# Shaping a minibinder for a YokE-like PH domain

The target is a YokE-like PH domain-containing protein from Flavobacteriaceae, possibly one domain of a longer chain.

Target sequence: MTIQEFLDKQTRECRILFQTLNKLILDYDKLVTVEVGSIMSVKEAFVYKQDDVFKYGLTATKNYFSYHSMVMYAFPEVLDTFKRQSKGIVFQKGCFNFNTLESINISSFRLFLEASSQRDFSPVIKHYKQKKK

Starting minibinder, 65 residues: NLSSSRLTEDQAFLIVFVMQELMNGTFEDEEIVEELVELVEEFEEADDDEVDPILDSIEDILFNQ

This is the structural model for those sequences.
């Protein structure tokens, strides 16, 4: 499924949210590519990869939207300003859940994206693949 | 002051790795996939004092099978 095919299936609100957040992510992380793929139980999502390694995700379910980040697992301190300045967001260890684009404080989200763009998980994947052998 | 509430570096990188492997469809055994998905979901909901045994179970499935 292409990005455009995914967007054409969405409601106007969902389409605007995905387009807005996609633009922000790609503006602040020049090393990721985006495609439509599955994230856990969500079969159609925006999947962001750096050097073919999953880094971020954007999902919609019936009940909420979620932003997924491998950076949240490894460097949770980069979220501190974003957590303080955002309202109506539910934080988990590797994602945050929200109902509307207005829940996201854009200024602090940009700071989070900038910090995230400096992280590379391909060495972690290589390490554990060698350990599995 | 918050070090006791955080994942260790090894724990964080383990979860990054298992997420990558699940998303790439690396596992042929559907029961292993289902078990790992359940453990990751349990991990996301767990309190800080509950994460160690969950991550130990994930590591055992990945490397001690």
């Amino acid at each position: 499924m292409t990005i455009q095919e995914f967007l054409d299936k969405q409601t106007r609100e969902c389409r605007i949210l995905f387009q807005t957040l996609n633009k922000l992510i790609l503006d602040y992380d020049k090393l990721v590519t985006v495609e439509v793929g599955s994230i856990m139980s969500v079969k159609e999502a925006f999947v962001y990869k750096q050097d073919d390694v999953f880094k971020y995700g954007l999902t919609a379910t019936k009940n909420y939207f979620s932003y997924h980040s491998m950076v949240m697992y490894a460097f949770p301190e980069v979220l501190d300003t974003f957590k303080r300045q955002s309202k109506g967001i539910v934080f988990q260890k590797g994602c945050f859940n929200f109902n509307t684009l207005e829940s996201i404080n854009i200024s602090s989200f940009r700071l989070f994206l900038e910090a995230s763009s400096q992280r590379d998980f391909s060495p972690v994947i290589k390490h554990y693949k060698q350990k599995k052998k | 002051n918050l070090s006791s509430s955080r994942l260790t570096e090894d724990q964080a990188f383990l979860i990054v790795f298992v997420m990558q492997e699940l998303m790439n469809g690396t596992f042929e055994d559907e029961e292993i996939v289902e078990e790992l998905v359940e453990l990751v979901e349990e991990f996301e909901e767990a309190d800080d004092d509950e994460v160690d045994p969950i991550l130990d179970s994930i590591e055992d499935i990945l490397f001690n099978q």

The site on the target combines nonpolar and aromatic side chains (M40, F54, M70, Y73), a loop running from Q92 to G94, and a helix bearing V124, Y128, K131 and K132.

All structures and binding outcomes here are computed, not measured. Each round makes one or two swaps in the template, the best design so far. Target residues are labelled as such, and all others belong to the binder.

## Round 1

Problem: Characterise the predicted effect of F13→D and E44→P on binding.

Solution: Strongly unfavourable, with no reliable pose to inspect. In the template, F13 rests against target A74 and V124, while E44 hydrogen-bonds to target Y73 and the backbone of target K93 and G94. Aspartate brings charge to a nonpolar patch and proline cannot supply those side-chain bonds, so either could be responsible.

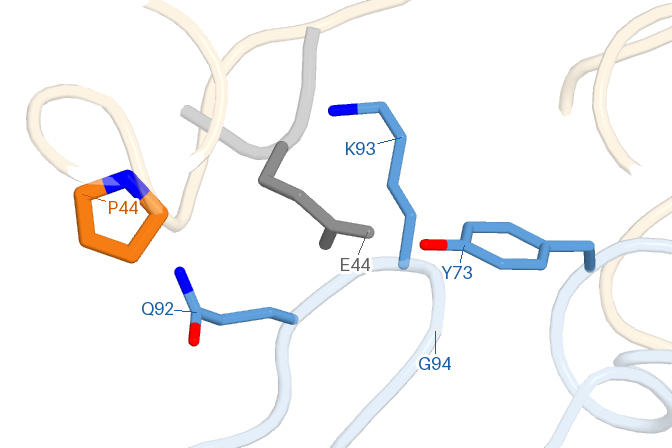
E44→P overlaid on the template's pose, with the old side chain gray, the new one orange, and target Y73, Q92, K93 and G94 blue. Each close-up shows one of several predicted models, with close polar atoms joined by dashes; the description keeps to bonds found in a majority of the models.

## Round 2

Problem: Is binding lost with M19→H?

Solution: No, a gain is predicted, and this becomes the template. In helix 1, M19 touches target M40 and M70. Histidine keeps both and adds target F54 and Y73, suggesting that a flat ring suits this aromatic neighbourhood. Elsewhere, E44 gains a hydrogen bond to the backbone of target C95, while R6 loses its salt bridge to target E77.

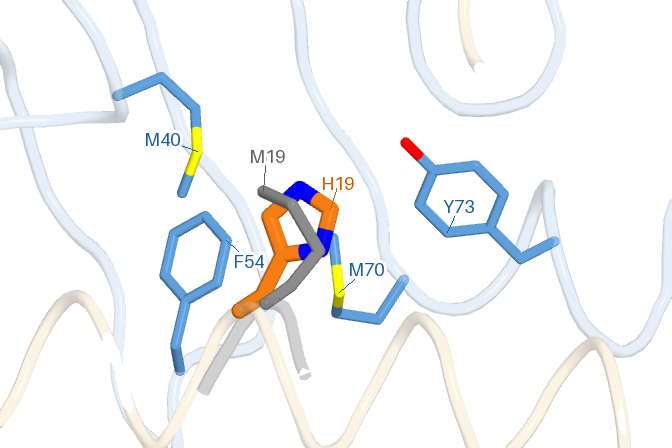
M19→H with target M40, F54, M70 and Y73.

## Round 3

Problem: Indicate whether V51→Y raises, lowers or preserves predicted binding.

Solution: It preserves it, and the template stays. From helix 3, valine only grazes target K93, whereas the longer tyrosine lies against it. Losses elsewhere, including the contact of F13 with target A74, may offset the addition.

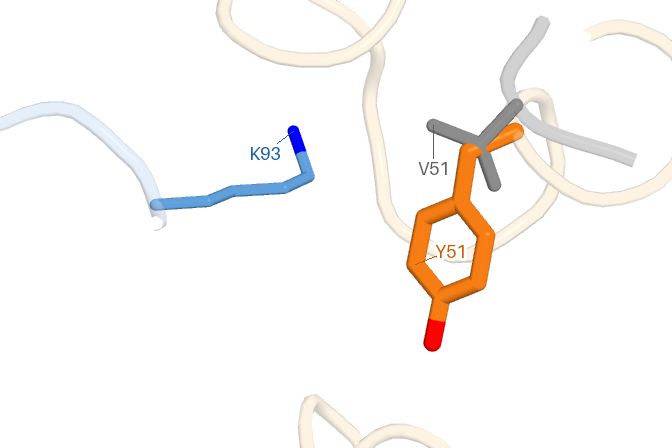
V51→Y with target K93.

## Round 4

Problem: How does the I15→K variant compare with the template in predicted affinity?

Solution: It falls far short. Lysine in helix 1 still meets target Y73, as isoleucine does, but the pose shifts and A12 and F13 leave target A74. A positive charge is probably unwelcome in this largely nonpolar spot.

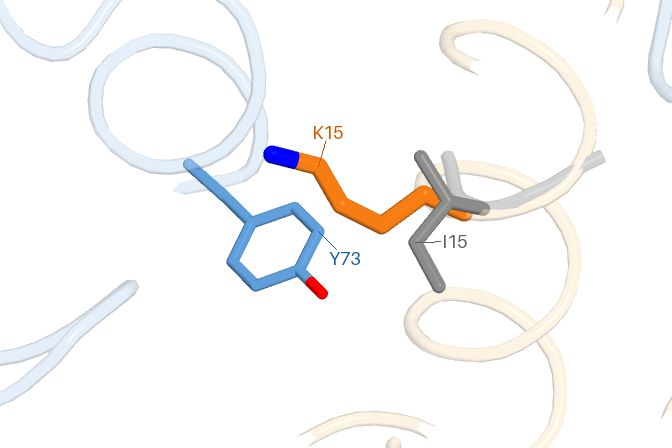
I15→K with target Y73, the old binder overlaid on the new pose.

## Round 5

Problem: Predict the effect of E21→I and M23→W on complex formation.

Solution: It is predicted to be disfavoured. In helix 1, isoleucine forfeits the salt bridge from E21 to target K132. Tryptophan keeps target F54 but trades target V47 for target I39 and M40, and H19 loses target M40. Either the missing charge pair or crowding by the large ring could explain the decline.

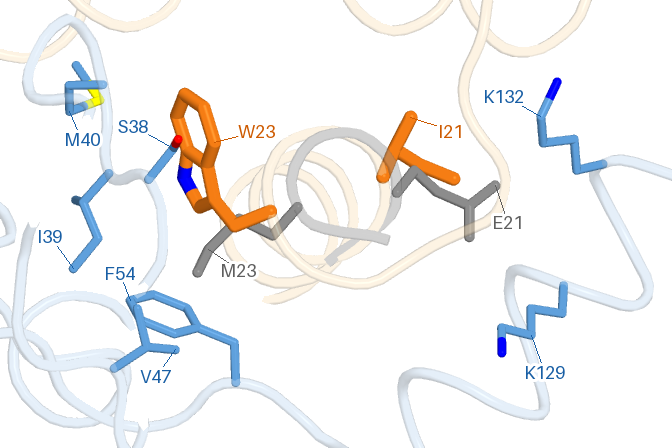
M23→W and E21→I with target I39, M40, V47, F54 and K132.

## Round 6

Problem: Would a variant with D10→I and E44→H bind less well than the template?

Solution: Yes, far less well in the prediction. Position 10, in helix 1, loses its backbone hydrogen bond to target Y128. In helix 2, H44 still bonds to target Y73 and, backbone to backbone, target K93, but glutamate's bonds to the backbone of target G94 and C95 vanish. The pose shifts too. Histidine may be a poor substitute for a carboxylate here, though neither swap is isolated.

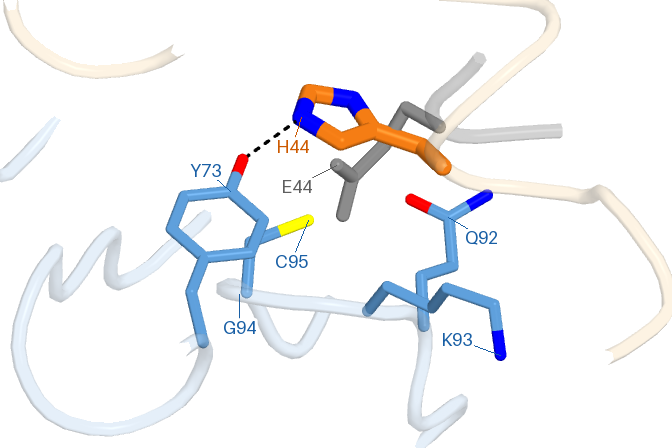
E44→H with target Y73 and Q92 through C95.

## Round 7

Problem: Characterise the effect of F17→Y on binding.

Solution: Neutral: predicted binding is essentially unaltered, and F17 stays. Both rings reach from helix 1 to target I125 and Y128, although tyrosine loses touch with target K132. The shared aromatic ring seems sufficient, with the hydroxyl adding no evident benefit.

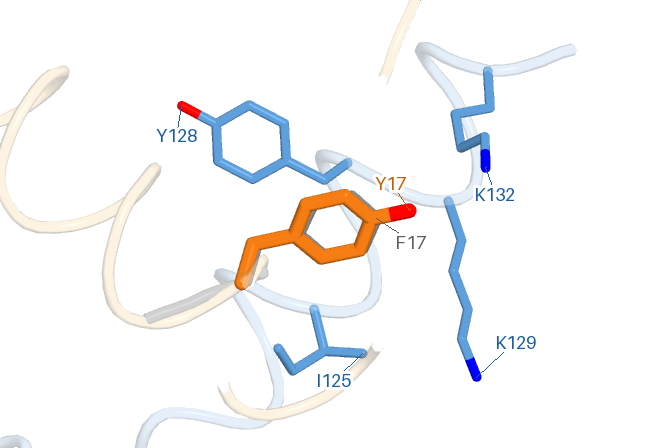
F17→Y with target I125, Y128, K129 and K132.

## Round 8

Problem: Is binding lost with I15→V and V40→F?

Solution: No, it is predicted to be preserved, and the template stands. V15 keeps isoleucine's contact with target Y73, so a smaller nonpolar group apparently serves. In helix 2, V40 sits against target M40, whereas phenylalanine only skims target M40 and Y73. A larger side chain need not pack more closely.

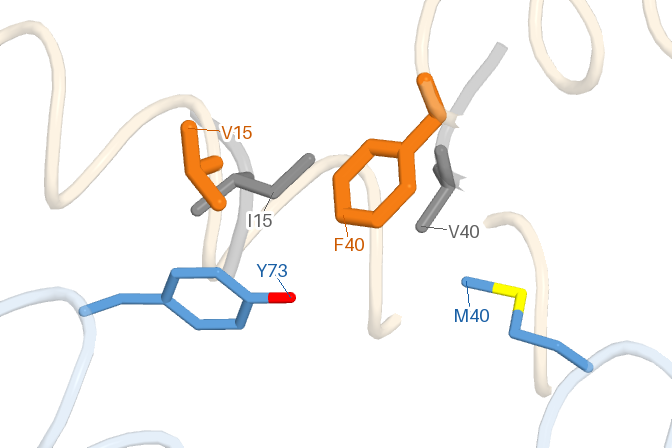
V40→F and I15→V with target M40 and Y73.

## Round 9

Problem: Do I15→P and F27→E raise, lower or preserve predicted binding?

Solution: They preserve it, and neither is kept. Loop residue F27 hardly reaches target K132, so glutamate has little to lose. Proline usually strains a helix, yet here it maintains the contact with target Y73. This suggests that lysine's trouble at position 15 comes from its charge or length.

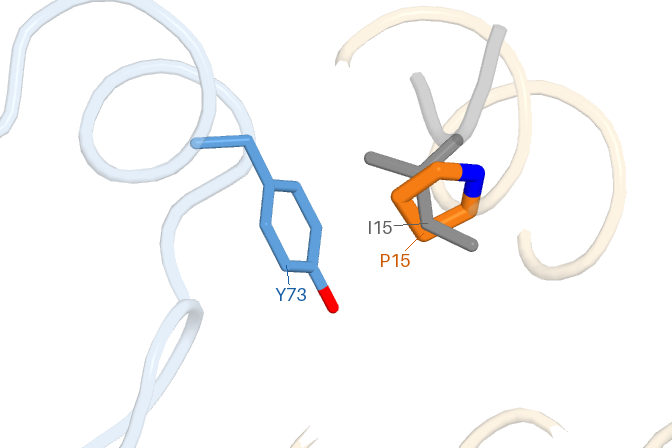
I15→P with target Y73.

## Round 10

Problem: How does the F63→Y variant compare with the template in modelled affinity?

Solution: It matches it closely and is not adopted. In helix 3, F63 leans on target Y128, K131 and K132. Tyrosine exchanges that packing for a hydrogen bond to target K131, while R6 regains its salt bridge to target E77. The gains and losses may roughly cancel.

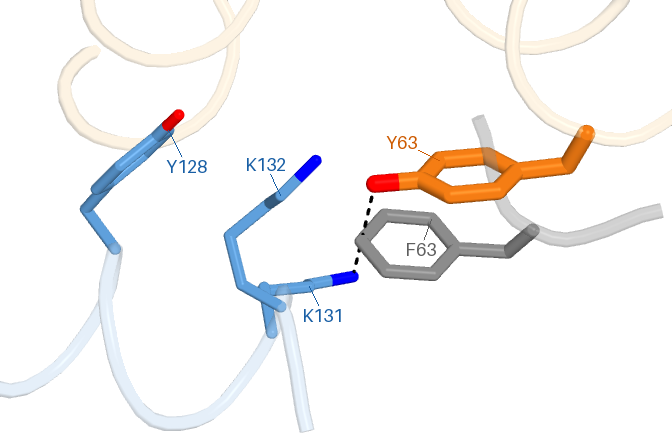
F63→Y with target Y128, K131 and K132.

## Round 11

Problem: Predict how E21→H and A46→E affect complex formation.

Solution: It is predicted to be heavily disfavoured, and no trustworthy pose emerges. Histidine removes the negative charge that pairs with target K132. Loop residue A46 bonds to target K93 through its backbone, and glutamate might disturb that arrangement. The blame cannot be divided between them.

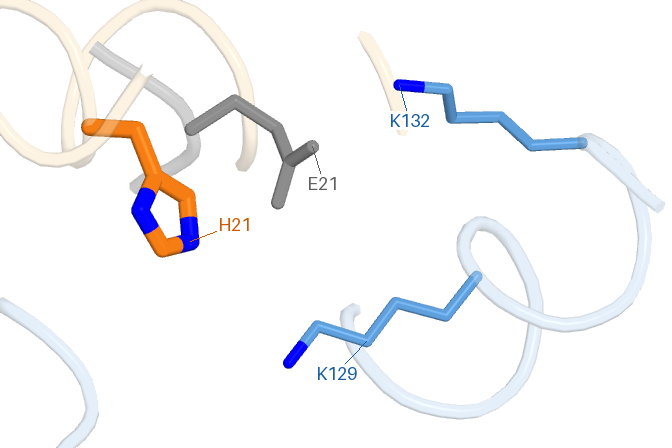
E21→H overlaid on the template's pose, with target K129 and K132.

## Round 12

Problem: Would a variant with A46→Y and F63→I bind less well than the template?

Solution: Yes, it is expected to bind much less well. Y46 retains the backbone hydrogen bond to target K93, but I63 gives up the packing against target Y128, K131 and K132. A12 and F13 also leave target A74. Since round 10 loses the same packing at position 63 without cost, that loss alone is an unconvincing explanation.

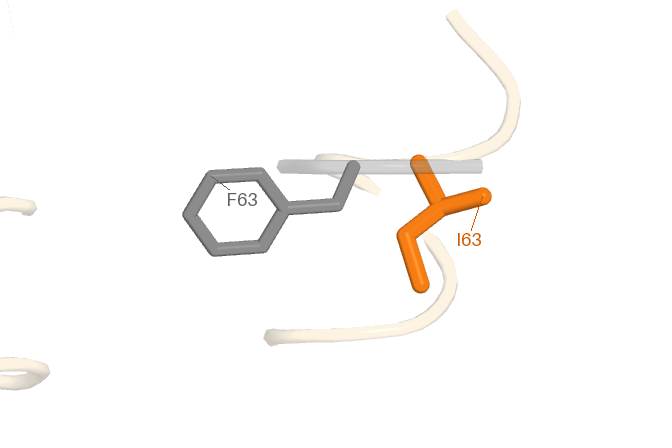
F63→I, with the old binder overlaid on the new pose and no target residue near enough to draw.

## Round 13

Problem: Characterise the predicted effect of S3→Y on binding.

Solution: Neutral, so the template stays. Neither serine nor tyrosine makes lasting contact with the target from this spot in the N-terminal loop, which presumably leaves the added ring nothing to contribute.

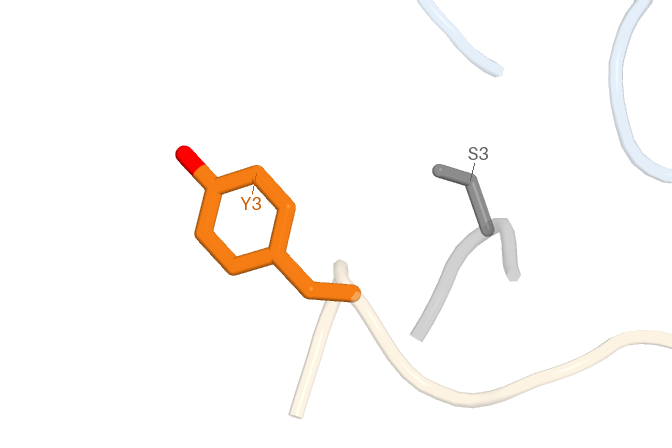
S3→Y, with the old binder overlaid on the new pose and no target residue in drawing range.

## Round 14

Problem: Is binding lost with H19→A and E44→D?

Solution: Yes, predicted binding declines sharply. Alanine keeps target M70 but loses target M40, F54 and Y73. Aspartate still hydrogen-bonds to target Y73 but lets go of target Q92 through C95. It has glutamate's charge and is one carbon shorter, so reach may matter, although both swaps strip away contacts.

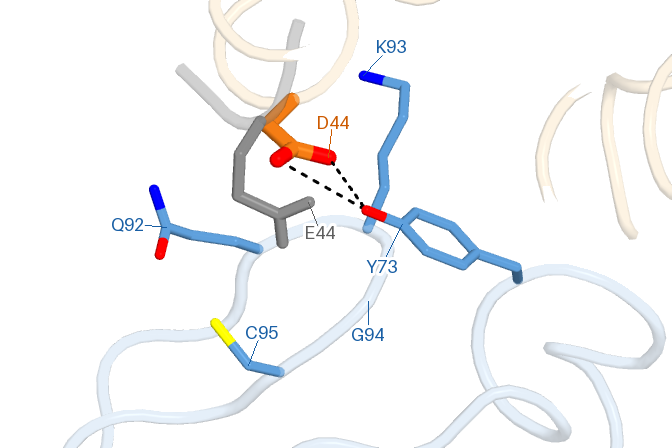
E44→D with target Y73 and Q92 through C95.

## Round 15

Problem: Indicate whether F13→Y raises, lowers or preserves computed binding.

Solution: It preserves it, and F13 remains. Either ring extends from helix 1 to target A74, V124 and Y128. The patch appears to have room for a hydroxyl without rewarding it.

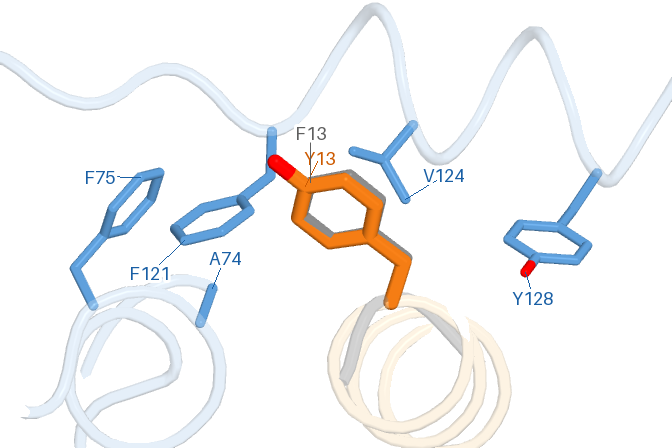
F13→Y with target A74, F75, F121, V124 and Y128.

## Round 16

Problem: How does a variant with S3→Y and E45→H compare with the template in predicted affinity?

Solution: The two are about level, and the template holds. Y3 now reaches target P76, unlike serine. In helix 2, E45 merely brushes target Q92 and K93, while histidine hydrogen-bonds to target Q92. Neighbouring E44 loses its bond to target C95, perhaps cancelling these additions.

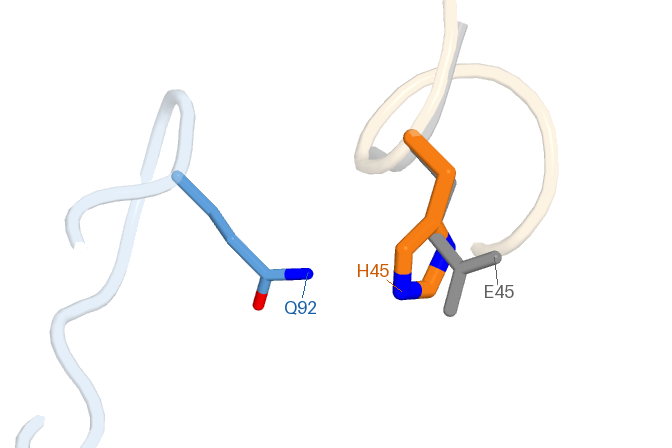
E45→H with target Q92.

## Round 17

Problem: Predict the effect of S5→V and F63→E on complex formation.

Solution: It is predicted to be favoured, and both swaps join H19 in the template. In the N-terminal loop, serine has no stable partner, but valine settles against target K93. E63 abandons the packing against target Y128, K131 and K132. Meanwhile, R6 pairs with target E77 and L7 meets target Y73. Valine may help seat the loop, and glutamate may attract the target's lysines from a distance, but neither can take sole credit.

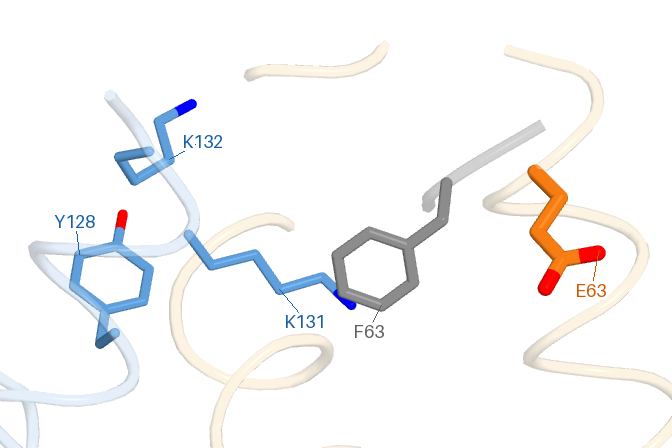
F63→E with target Y128, K131 and K132.

## Round 18

Problem: Would the V37→I variant bind less well than the template?

Solution: No, about as well by prediction, and V37 stays. Isoleucine in helix 2 keeps valine's contact with target M40 and extends to target S41. The extra carbon probably buries too little surface to matter.

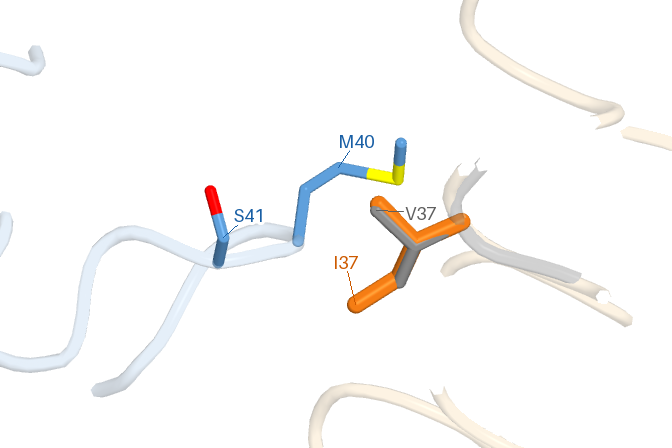
V37→I with target M40 and S41.

## Round 19

Problem: Characterise the effect of Q20→V and E44→D on binding.

Solution: Unfavourable: predicted binding suffers. In helix 1, valine still touches target V53 but cannot make glutamine's hydrogen bond to the backbone of target F54. D44 holds target Y73 and a backbone link to target K93, yet loses target Q92 and G94. Both swaps remove bonds to the target's backbone, a plausible cause of the decline.

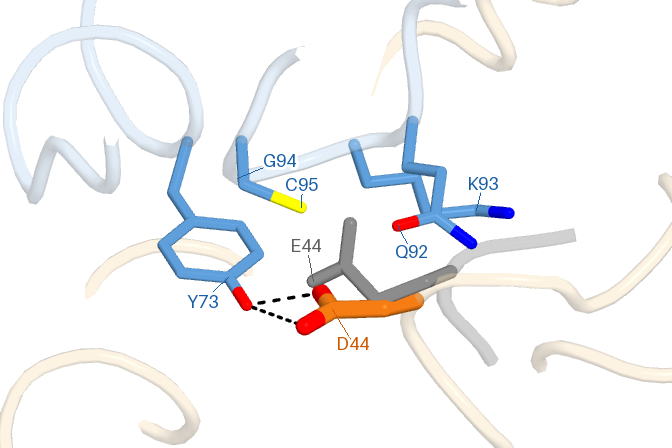
E44→D with target Y73, Q92, K93, G94 and C95.

## What this target wants

The best design comes from round 17. It carries S5→V, M19→H and F63→E, has a confidently modelled interface, and is predicted to bind far better than the start.

Final sequence: NLSSVRLTEDQAFLIVFVHQELMNGTFEDEEIVEELVELVEEFEEADDDEVDPILDSIEDILENQ

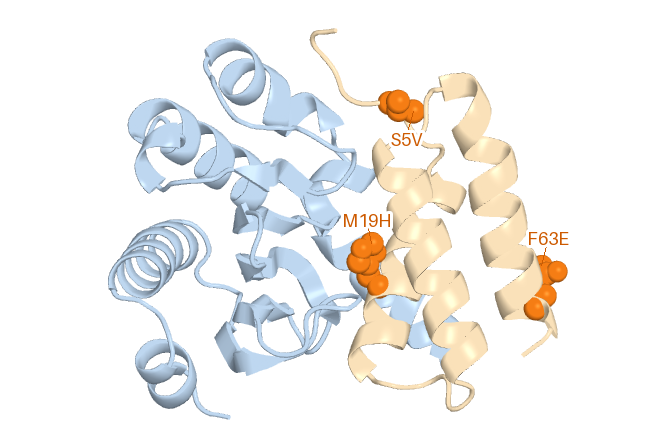
The whole final complex, with the target pale blue, the binder pale orange and the side chains that differ from the start as orange spheres.

The predictions favour histidine at position 19, nestled among target M40, F54, M70 and Y73, the only gain traced to a single swap. Along the same helix, they accept phenylalanine or tyrosine at 13 and 17, facing the target helix that bears V124 and Y128. Position 15 suits a compact nonpolar residue against target Y73, and lysine there is best avoided. In helix 2, V37 and V40 cover target M40, and enlarging them brings no predicted gain.

The favoured polar contacts come from glutamate at 44, reaching target Y73 and the backbone of target K93 and G94; glutamine at 20, bonding to the backbone of target F54; and glutamate at 21, pairing with target K132. Every variant replacing one of these fares worse, though always alongside another swap. Similarly paired evidence argues for leaving D10, M23 and A46 alone and for keeping aspartate away from position 13.

At the edges, the predictions favour valine at 5 together with glutamate at 63, so an aromatic ring at 63 appears dispensable. Extra tyrosines at 3 or 51 offer no predicted benefit, even when they touch the target.